The target is a DUF4160 domain-containing protein from Caulobacteraceae.

Target sequence, possibly a single domain: MPTIAFFYGIAIRMYFNDHAPAHVHAYHGGLEARFDIATGKMIDGRLGRKQRKIVENWILMYGRELNAAWTAVRNDETPERIPGPDTDHDI

Starting antibody Fv, numbered sequentially along each chain: VH: EVQLVESGGGLVQPGGSLRLSCAASGFNFLFYIMNWVRQAPGKGLEWVGQISSFFDRSTTHYAESVKGRFTISRDDSKNSLYLQMNSLKTEDTAVYYCARQVRVPKSINYWGQGTTVTVSS VL: DIVMTQTPLSLSVTPGQPASISCKSSQSLLDSDGKNLLNWVLQKPGQSPQRLIYEASNRSSGVPDRFSGSGSGTDFTLKISRVEAEDVGVYYCMQLYSLPTFGQGTKLEIK

Modelled complex:
């Protein structure tokens, strides 16, 4: 399962052959939660309140890239790495 | 498109107060360190202070020349940065810029257009 | 505070000729990841500052390749290989190793 982003000590991962709807897994401090890519909302699991808000905001920033990554893993392709939320996009 | 727009500048007497605003758009304001930088007429750039991101507890730091007189705050629900300036001095006369700082790569990568503060009798 | 010292403070250059600006810091700007936390900033006449160089040597998007930054630790240089009229303005070095501080600025003029 590829790690597609890492920020604030949070690992974001996708699984090959996972169920719709499109989602990511977020890991922090031994906790795991799933987040809907389309809405940015936590589906299930547990994450610290701070980390949950970080992930929700990050998903809303990168919806296009996350959908592309989901398509890649559904096709058994390596998804592109996605930047953290405080990255310079103009370099 | 990243945009930063300062406002609230004007003419004020020594000892007076003024509040500057910076309206941010085109990025997720929650994640960014925001800086105030000023430039006195005919002089160079001088860092005034900063406020860390919402997720880094919005911690403030100030240049020695303004400590105790200036207060930086942010309202993340309005994507806005503020500079409260009290006990103003003629030396505070400057154009005031807000500037966005990024972590990766560490730099100040966007500047507003500036707002002019004149402190004069 | 980390003190940043620029030389020269003023520079007058014939178009097409090179220019070089020195910046020295009172402390090393090299971080634990091996990055020199030094930016170069240009303020063109009547404009807001804009980033030219980050991490001492990396050009920002849209900055022509005639601009190059170099140096490490405490000694840094910005070079313009062939000065053009659009390059006029004031150049600042700025450190981000700690809370930001600027050099005095170097005014570049065309003669």
């Amino acid at each position: 399962m590829p790690t597609i982003a890492f920020f604030y000590g949070i690992a974001i991962r996708m699984y090959f052959n996972d169920h719709a709807p499109a989602h990511v897994h977020a890991y922090h401090g031994g906790l795991e939660a799933r987040f809907d890519i389309a809405t940015g909302k936590m589906i299930d699991g547990r994450l610290g309140r701070k980390q949950r808000k970080i992930v929700e905001n990050w998903i809303l920033m990168y919806g296009r890239e996350l959908n592309a990554a989901w398509t890649a893993v559904r096709n058994d392709e390596t998804p592109e790495r996605i930047p953290g939320p405080d990255t310079d996009h103009d370099i | 498109e990243v945009q930063l727009v300062e406002s609230g500048g004007g003419l004020v007497q020594p000892g007076g107060s003024l509040r500057l605003s910076c309206a941010a758009s085109g990025f997720n304001f929650l994640f960014y360190i925001m800086n105030w930088v000023r430039q006195a007429p005919g002089k160079g750039l001088e860092w005034v202070g900063q406020i860390s991101s919402f997720f880094d507890r919005s911690t403030t730091h100030y240049a020695e020349s303004v400590k105790g007189r200036f207060t930086i705050s942010r309202d993340d629900s309005k994507n806005s940065l503020y500079l409260q300036m009290n006990s103003l001095k003629t030396e505070d006369t400057a154009v005031y810029y807000c500037a966005r700082q990024v972590r990766v790569p560490k730099s100040i990568n966007y500047w507003g257009q500036g707002t002019t503060v004149t402190v004069s009798s | 505070d980390i003190v940043m010292t620029q030389t020269p403070l003023s520079l007058s250059v014939t178009p097409g000729q090179p220019a070089s600006i020195s910046c020295k810091s009172s402390q090393s700007l090299l971080d634990s990841d091996g990055k020199n936390l030094l930016n170069w900033v240009l303020q063109k006449p009547g404009q807001s500052p804009q980033r030219l160089i980050y991490e001492a040597s990396n050009r920002s998007s849209g900055v022509p390749d005639r601009f190059s930054g170099s140096g490490s630790g405490t000694d840094f240089t910005l070079k313009i290989s062939r000065v053009e009229a659009e390059d006029v303005g004031v150049y600042y070095c700025m450190q981000l190793y700690s809370l930001p501080t600027f050099g005095q600025g170097t005014k570049l003029e065309i003669k």

All structures and binding changes described here come from computation rather than experiment.

The first candidate carries VH Y32->F in CDR-H1, where the tyrosine hydrogen-bonds to the backbone of target P85 and rests against D86. Computed binding goes up, and this design becomes the template, the base for further edits. Phenylalanine loses the hydrogen bond but keeps the contact with target D86, while VH V102 reaches target T87 and VH V104 gains a backbone hydrogen bond to target D86. Removing the hydroxyl may let this target loop settle against CDR-H3.

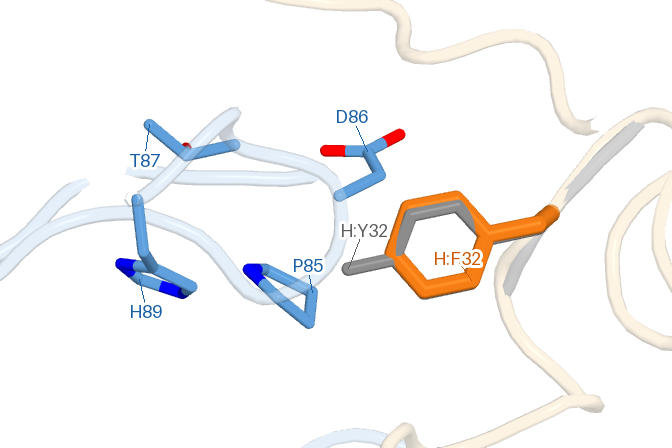
VH Y32->F beside target P85, D86 and T87, with the old side chain gray, the new one orange and the target residues blue. Dashes in these pictures mark polar contacts in a single prediction; some don't hold up in repeat predictions, and the text doesn't count them.

In CDR-H2, VH F55->V replaces a ring that touches target Y8, K50, K53 and I54. The candidate ranks far better and becomes the template. Valine keeps target Y8 and I54 and the backbone hydrogen bond to K50. Neighboring VH F54 now reaches target I54, though some contacts elsewhere drop away. The smaller side chain probably eases the fit against the target helix.

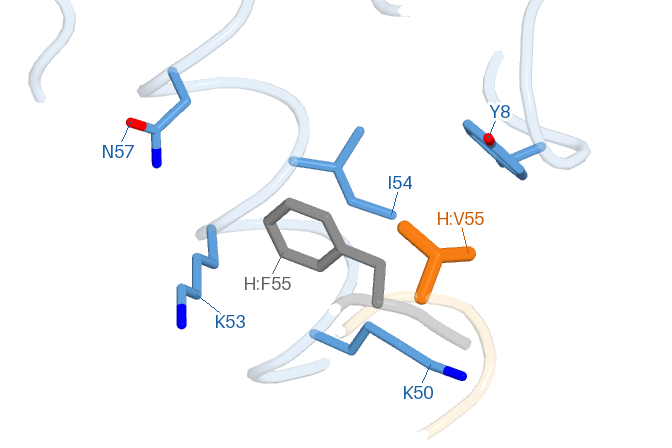
VH F55->V with target Y8, K50, K53 and I54.

VH V104->Q alters a CDR-H3 residue that touches target T87 and pairs, backbone to backbone, with D86 and D88. The edit is computed to be unfavorable and is dropped. Glutamine preserves the pairing but loses target T87, suggesting that valine's compact, branched side chain adds useful packing.

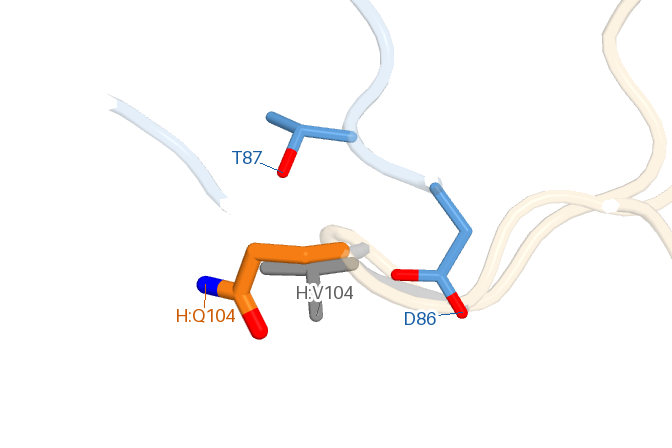
VH V104->Q near target D86 and T87.

Next door, VH R103->L removes an arginine that forms a salt bridge with target D86 and a hydrogen bond with Y8. Computed binding goes down, so the arginine stays. Leucine still lies against target D86 and pairs with its backbone, but can supply neither polar side-chain interaction, which likely explains the cost.

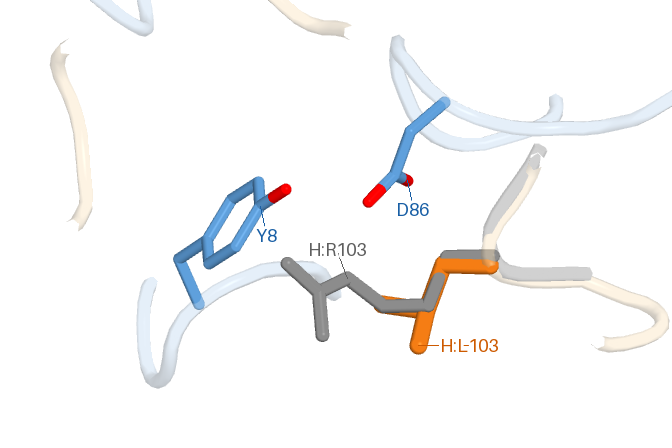
VH R103->L with target Y8 and D86.

VH F54->L changes the CDR-H2 ring that lies across target K50, K53 and I54. This candidate ranks far worse and is set aside. Leucine only grazes target I54. It is hydrophobic too, but apparently lacks the broad face needed to cover the isoleucine and the lysines' hydrocarbon stems.

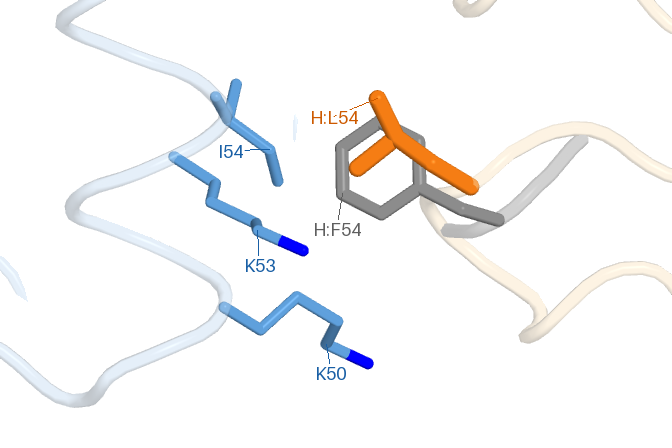
VH F54->L beside target K50, K53 and I54.

VH R57->D reverses the charge of a CDR-H2 residue that has no consistent contact with the target. The edit is computed to be favorable and joins the template. Aspartate forms a salt bridge with target K50, plausibly creating attraction where two positive charges had been near each other.

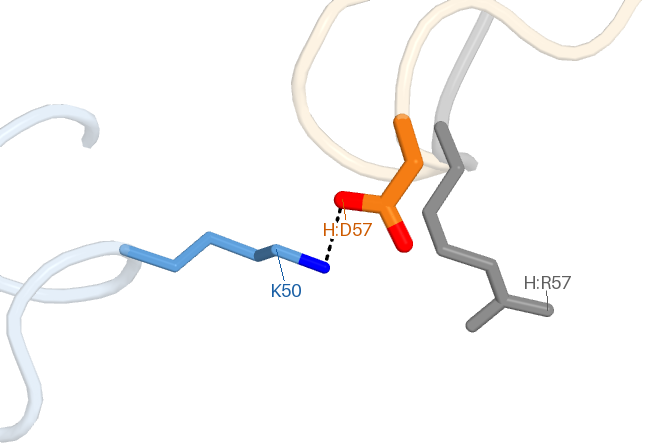
VH R57->D and target K50.

In CDR-H3, VH Y110->W enlarges a residue that touches and hydrogen-bonds to target D90. Computed binding is about level, and the template keeps its tyrosine. Tryptophan makes only glancing contact with target D90, while VH N109 settles against target D88. The changes may offset each other, or the original hydrogen bond may contribute little.

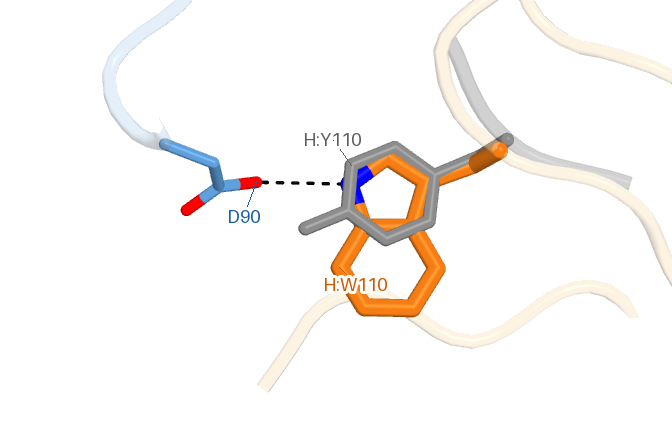
VH Y110->W next to target D90.

VH N109->H swaps out the adjacent asparagine, which hydrogen-bonds to target D88. The candidate ranks worse and is not kept. Histidine retains that bond, presses against target D88 and D90, and bonds to the D90 backbone, while VL S61 pairs with the backbone of target I91. However, VH V102 loses target T87, and VH R103 loses its bond to target Y8. Those losses may outweigh the additions.

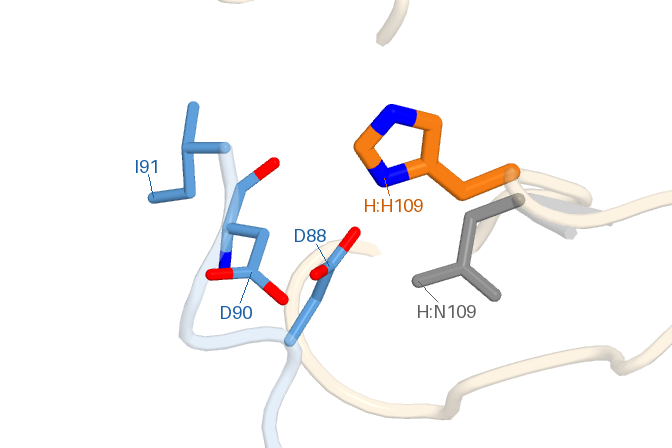
VH N109->H among target D88, D90 and I91.

VH V104->N puts a short amide in place of the valine that touches target T87. Computed binding falls, and valine remains. As with glutamine, the backbone pairing survives and the T87 contact disappears. VH R103 also loses its bond to target Y8. Together, the two amides suggest that this spot prefers a nonpolar side chain.

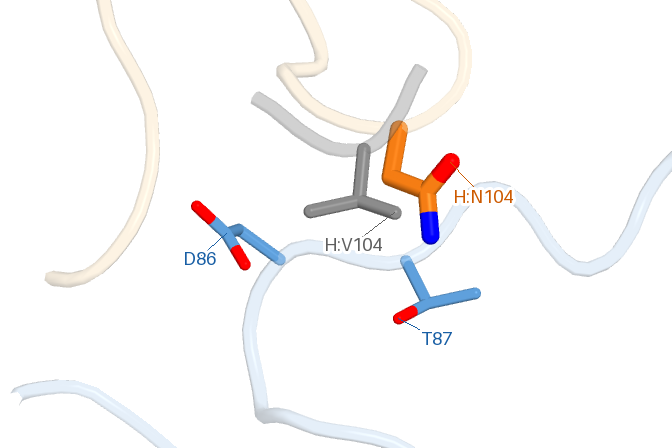
VH V104->N with target D86 and T87.

VH F54->W offers a larger ring where the template's phenylalanine meets target K53 and I54. It is computed to be unfavorable and is left behind. Tryptophan keeps both partners and adds target K50, so the contacts alone do not explain the decline.

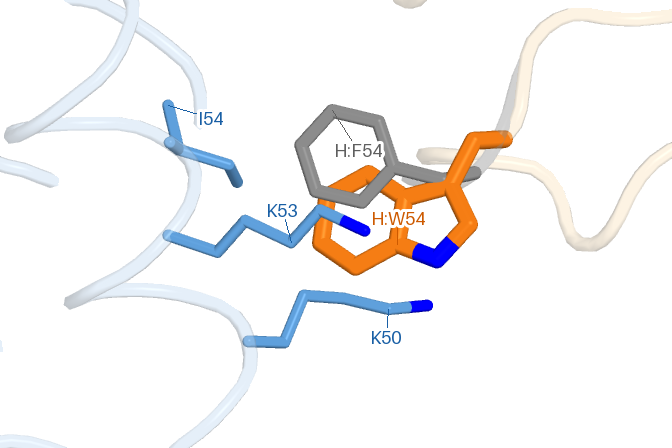
VH F54->W alongside target K50, K53 and I54.

VH R103->L is tried again, now on the template containing VH D57, with the arginine still engaging target Y8 and D86. It again ranks worse and is discarded. Leucine gives up the same salt bridge and hydrogen bond, strengthening the inference that they matter.

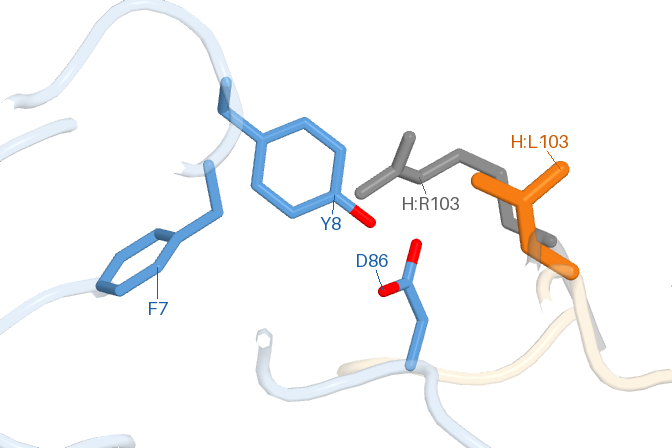
VH R103->L near target F7, Y8 and D86.

VH F54->D trades the ring on target K53 and I54 for a negative charge. Computed binding goes down sharply, and the template is unchanged. Aspartate forms a salt bridge with target K53 but loses the packing, and the bond from VH R103 to target Y8 also goes. At VH 57, aspartate displaced no steady contact, whereas here the charge pair seems a poor exchange for buried hydrophobic surface.

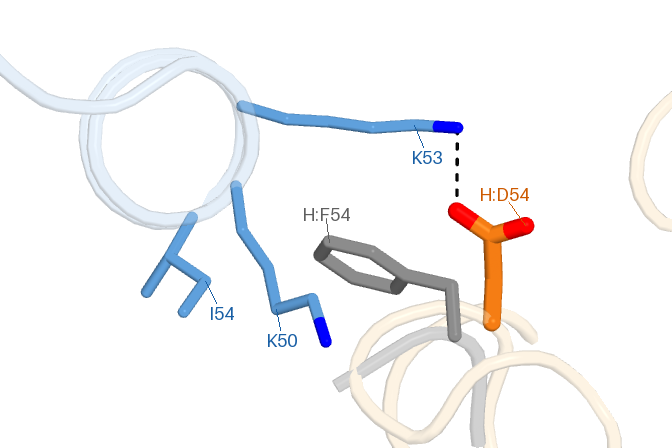
VH F54->D with target K50, K53 and I54.

In CDR-H1, VH F31->L replaces a ring that spans target I54, N57 and M61 on the helix and P85 on the loop. The candidate ranks far worse and is dropped. Leucine retains only target P85. In addition, VH V102 loses target T87 and VH V104 loses its backbone bond to target D86. The ring may help seat the helix and loop together.

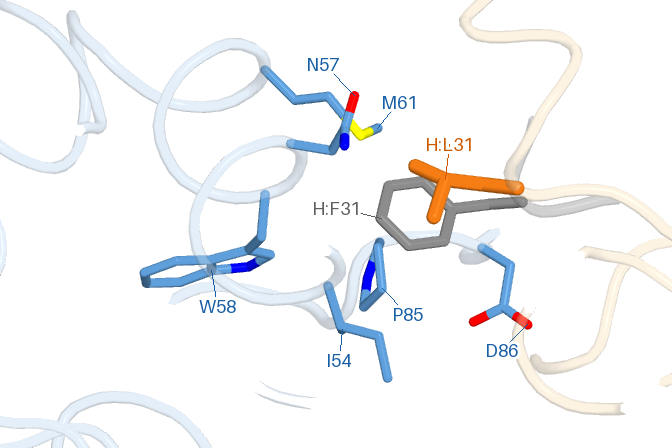
VH F31->L amid target I54, N57, M61 and P85.

VH F31->Y adds a hydroxyl to that same ring between the target helix and P85. The edit is computed to be strongly unfavorable, so phenylalanine stays. Tyrosine hydrogen-bonds to the backbone of target I54 and W58 and keeps most of the packing, but loses M61. Burying a polar group here may cost more than the new bonds return.

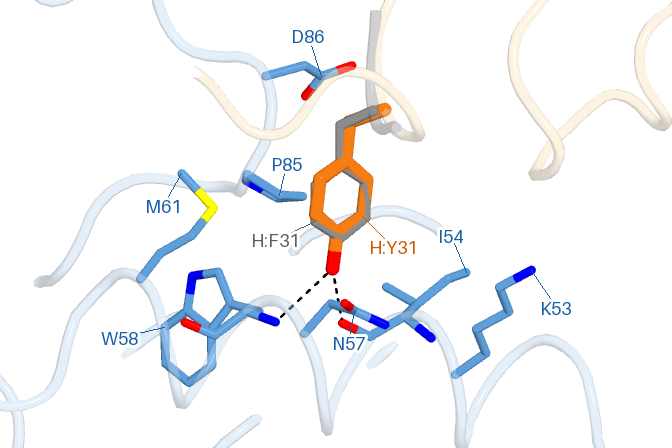
VH F31->Y with target I54, N57, W58, M61 and P85.

VH V102->L lengthens a CDR-H3 side chain nestled against target T87 and D88. Computed binding drops steeply, and the edit is not carried forward. Leucine touches only target D88. Both VH R103 and VH V104 lose their backbone bonds to target D86, and the arginine's bond to target Y8 goes too. The extra bulk probably pries the paired backbones apart.

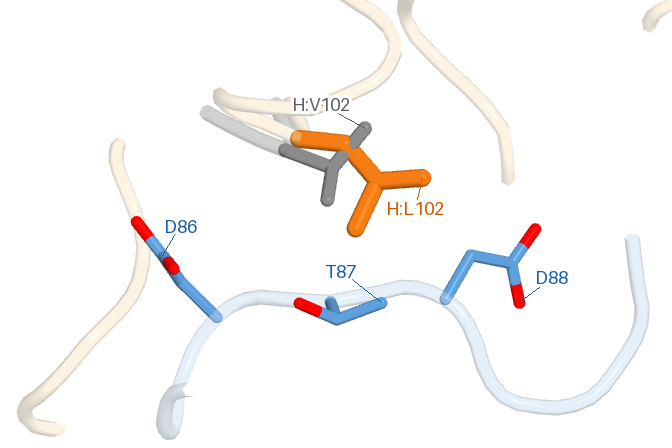
VH V102->L beside target D86, T87 and D88.

VH F31->M substitutes a flexible chain for the ring contacting target I54, N57, M61 and P85. The candidate ranks about the same, and the template stands. Methionine keeps only target P85, with the same wider contact changes as leucine, so the contacts do not explain why it fares so much better than leucine. Its flexibility may help, but evidently the lost helix contacts need not be costly in themselves.

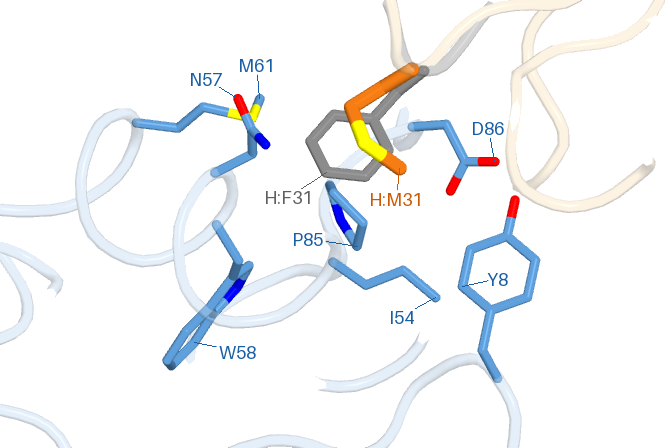
VH F31->M near target I54, N57, M61 and P85.

VH F54->Y places a hydroxyl on the ring covering target K53 and I54. Computed binding goes down, and phenylalanine is retained. Tyrosine touches target K50 and K53 but leaves I54, perhaps because its polar tip shifts the ring away from that hydrophobic partner.

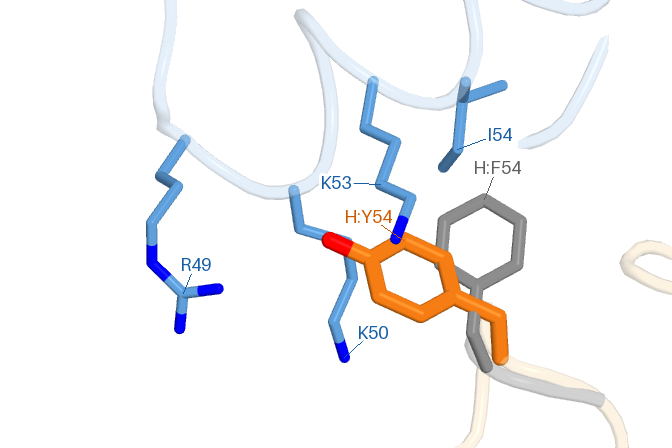
VH F54->Y with target K50, K53 and I54.

The best design combines VH Y32->F, F55->V and R57->D, and ranks far better than the start.

Its sequence: VH: EVQLVESGGGLVQPGGSLRLSCAASGFNFLFFIMNWVRQAPGKGLEWVGQISSFVDDSTTHYAESVKGRFTISRDDSKNSLYLQMNSLKTEDTAVYYCARQVRVPKSINYWGQGTTVTVSS VL: DIVMTQTPLSLSVTPGQPASISCKSSQSLLDSDGKNLLNWVLQKPGQSPQRLIYEASNRSSGVPDRFSGSGSGTDFTLKISRVEAEDVGVYYCMQLYSLPTFGQGTKLEIK

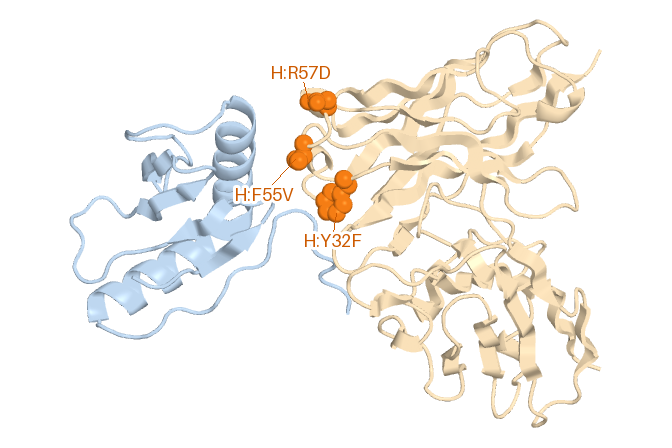
The whole final complex, with the target pale blue, the binder pale orange and the side chains that differ from the start as orange spheres.

The predictions favor a binder that engages both the target helix from K50 to M61 and the acidic loop from P85 to I91. Against the helix, they favor phenylalanine at VH 54, a small hydrophobic valine at VH 55, and aspartate at VH 57 to meet target K50. Other aromatics at VH 54 rank worse, and leucine or aspartate far worse. VH 31 accepts phenylalanine or methionine, while leucine and tyrosine are strongly disfavored.

Along the acidic loop, the predictions favor phenylalanine at VH 32 and a CDR-H3 backbone paired with target D86 and D88. That pairing is supported by compact valines at VH 102 and 104, with arginine between them reaching target D86 and Y8. Asparagine is preferred to histidine at VH 109, and VH 110 tolerates tyrosine or tryptophan. VL R51 forms a salt bridge with target D88, and VH P105 and VL Y54 touch target I91, though these positions go untested. The changes to avoid are added bulk at VH 102, amides at VH 104, loss of the VH 103 arginine, and new polar bonds made at the expense of well-fitted hydrophobic packing.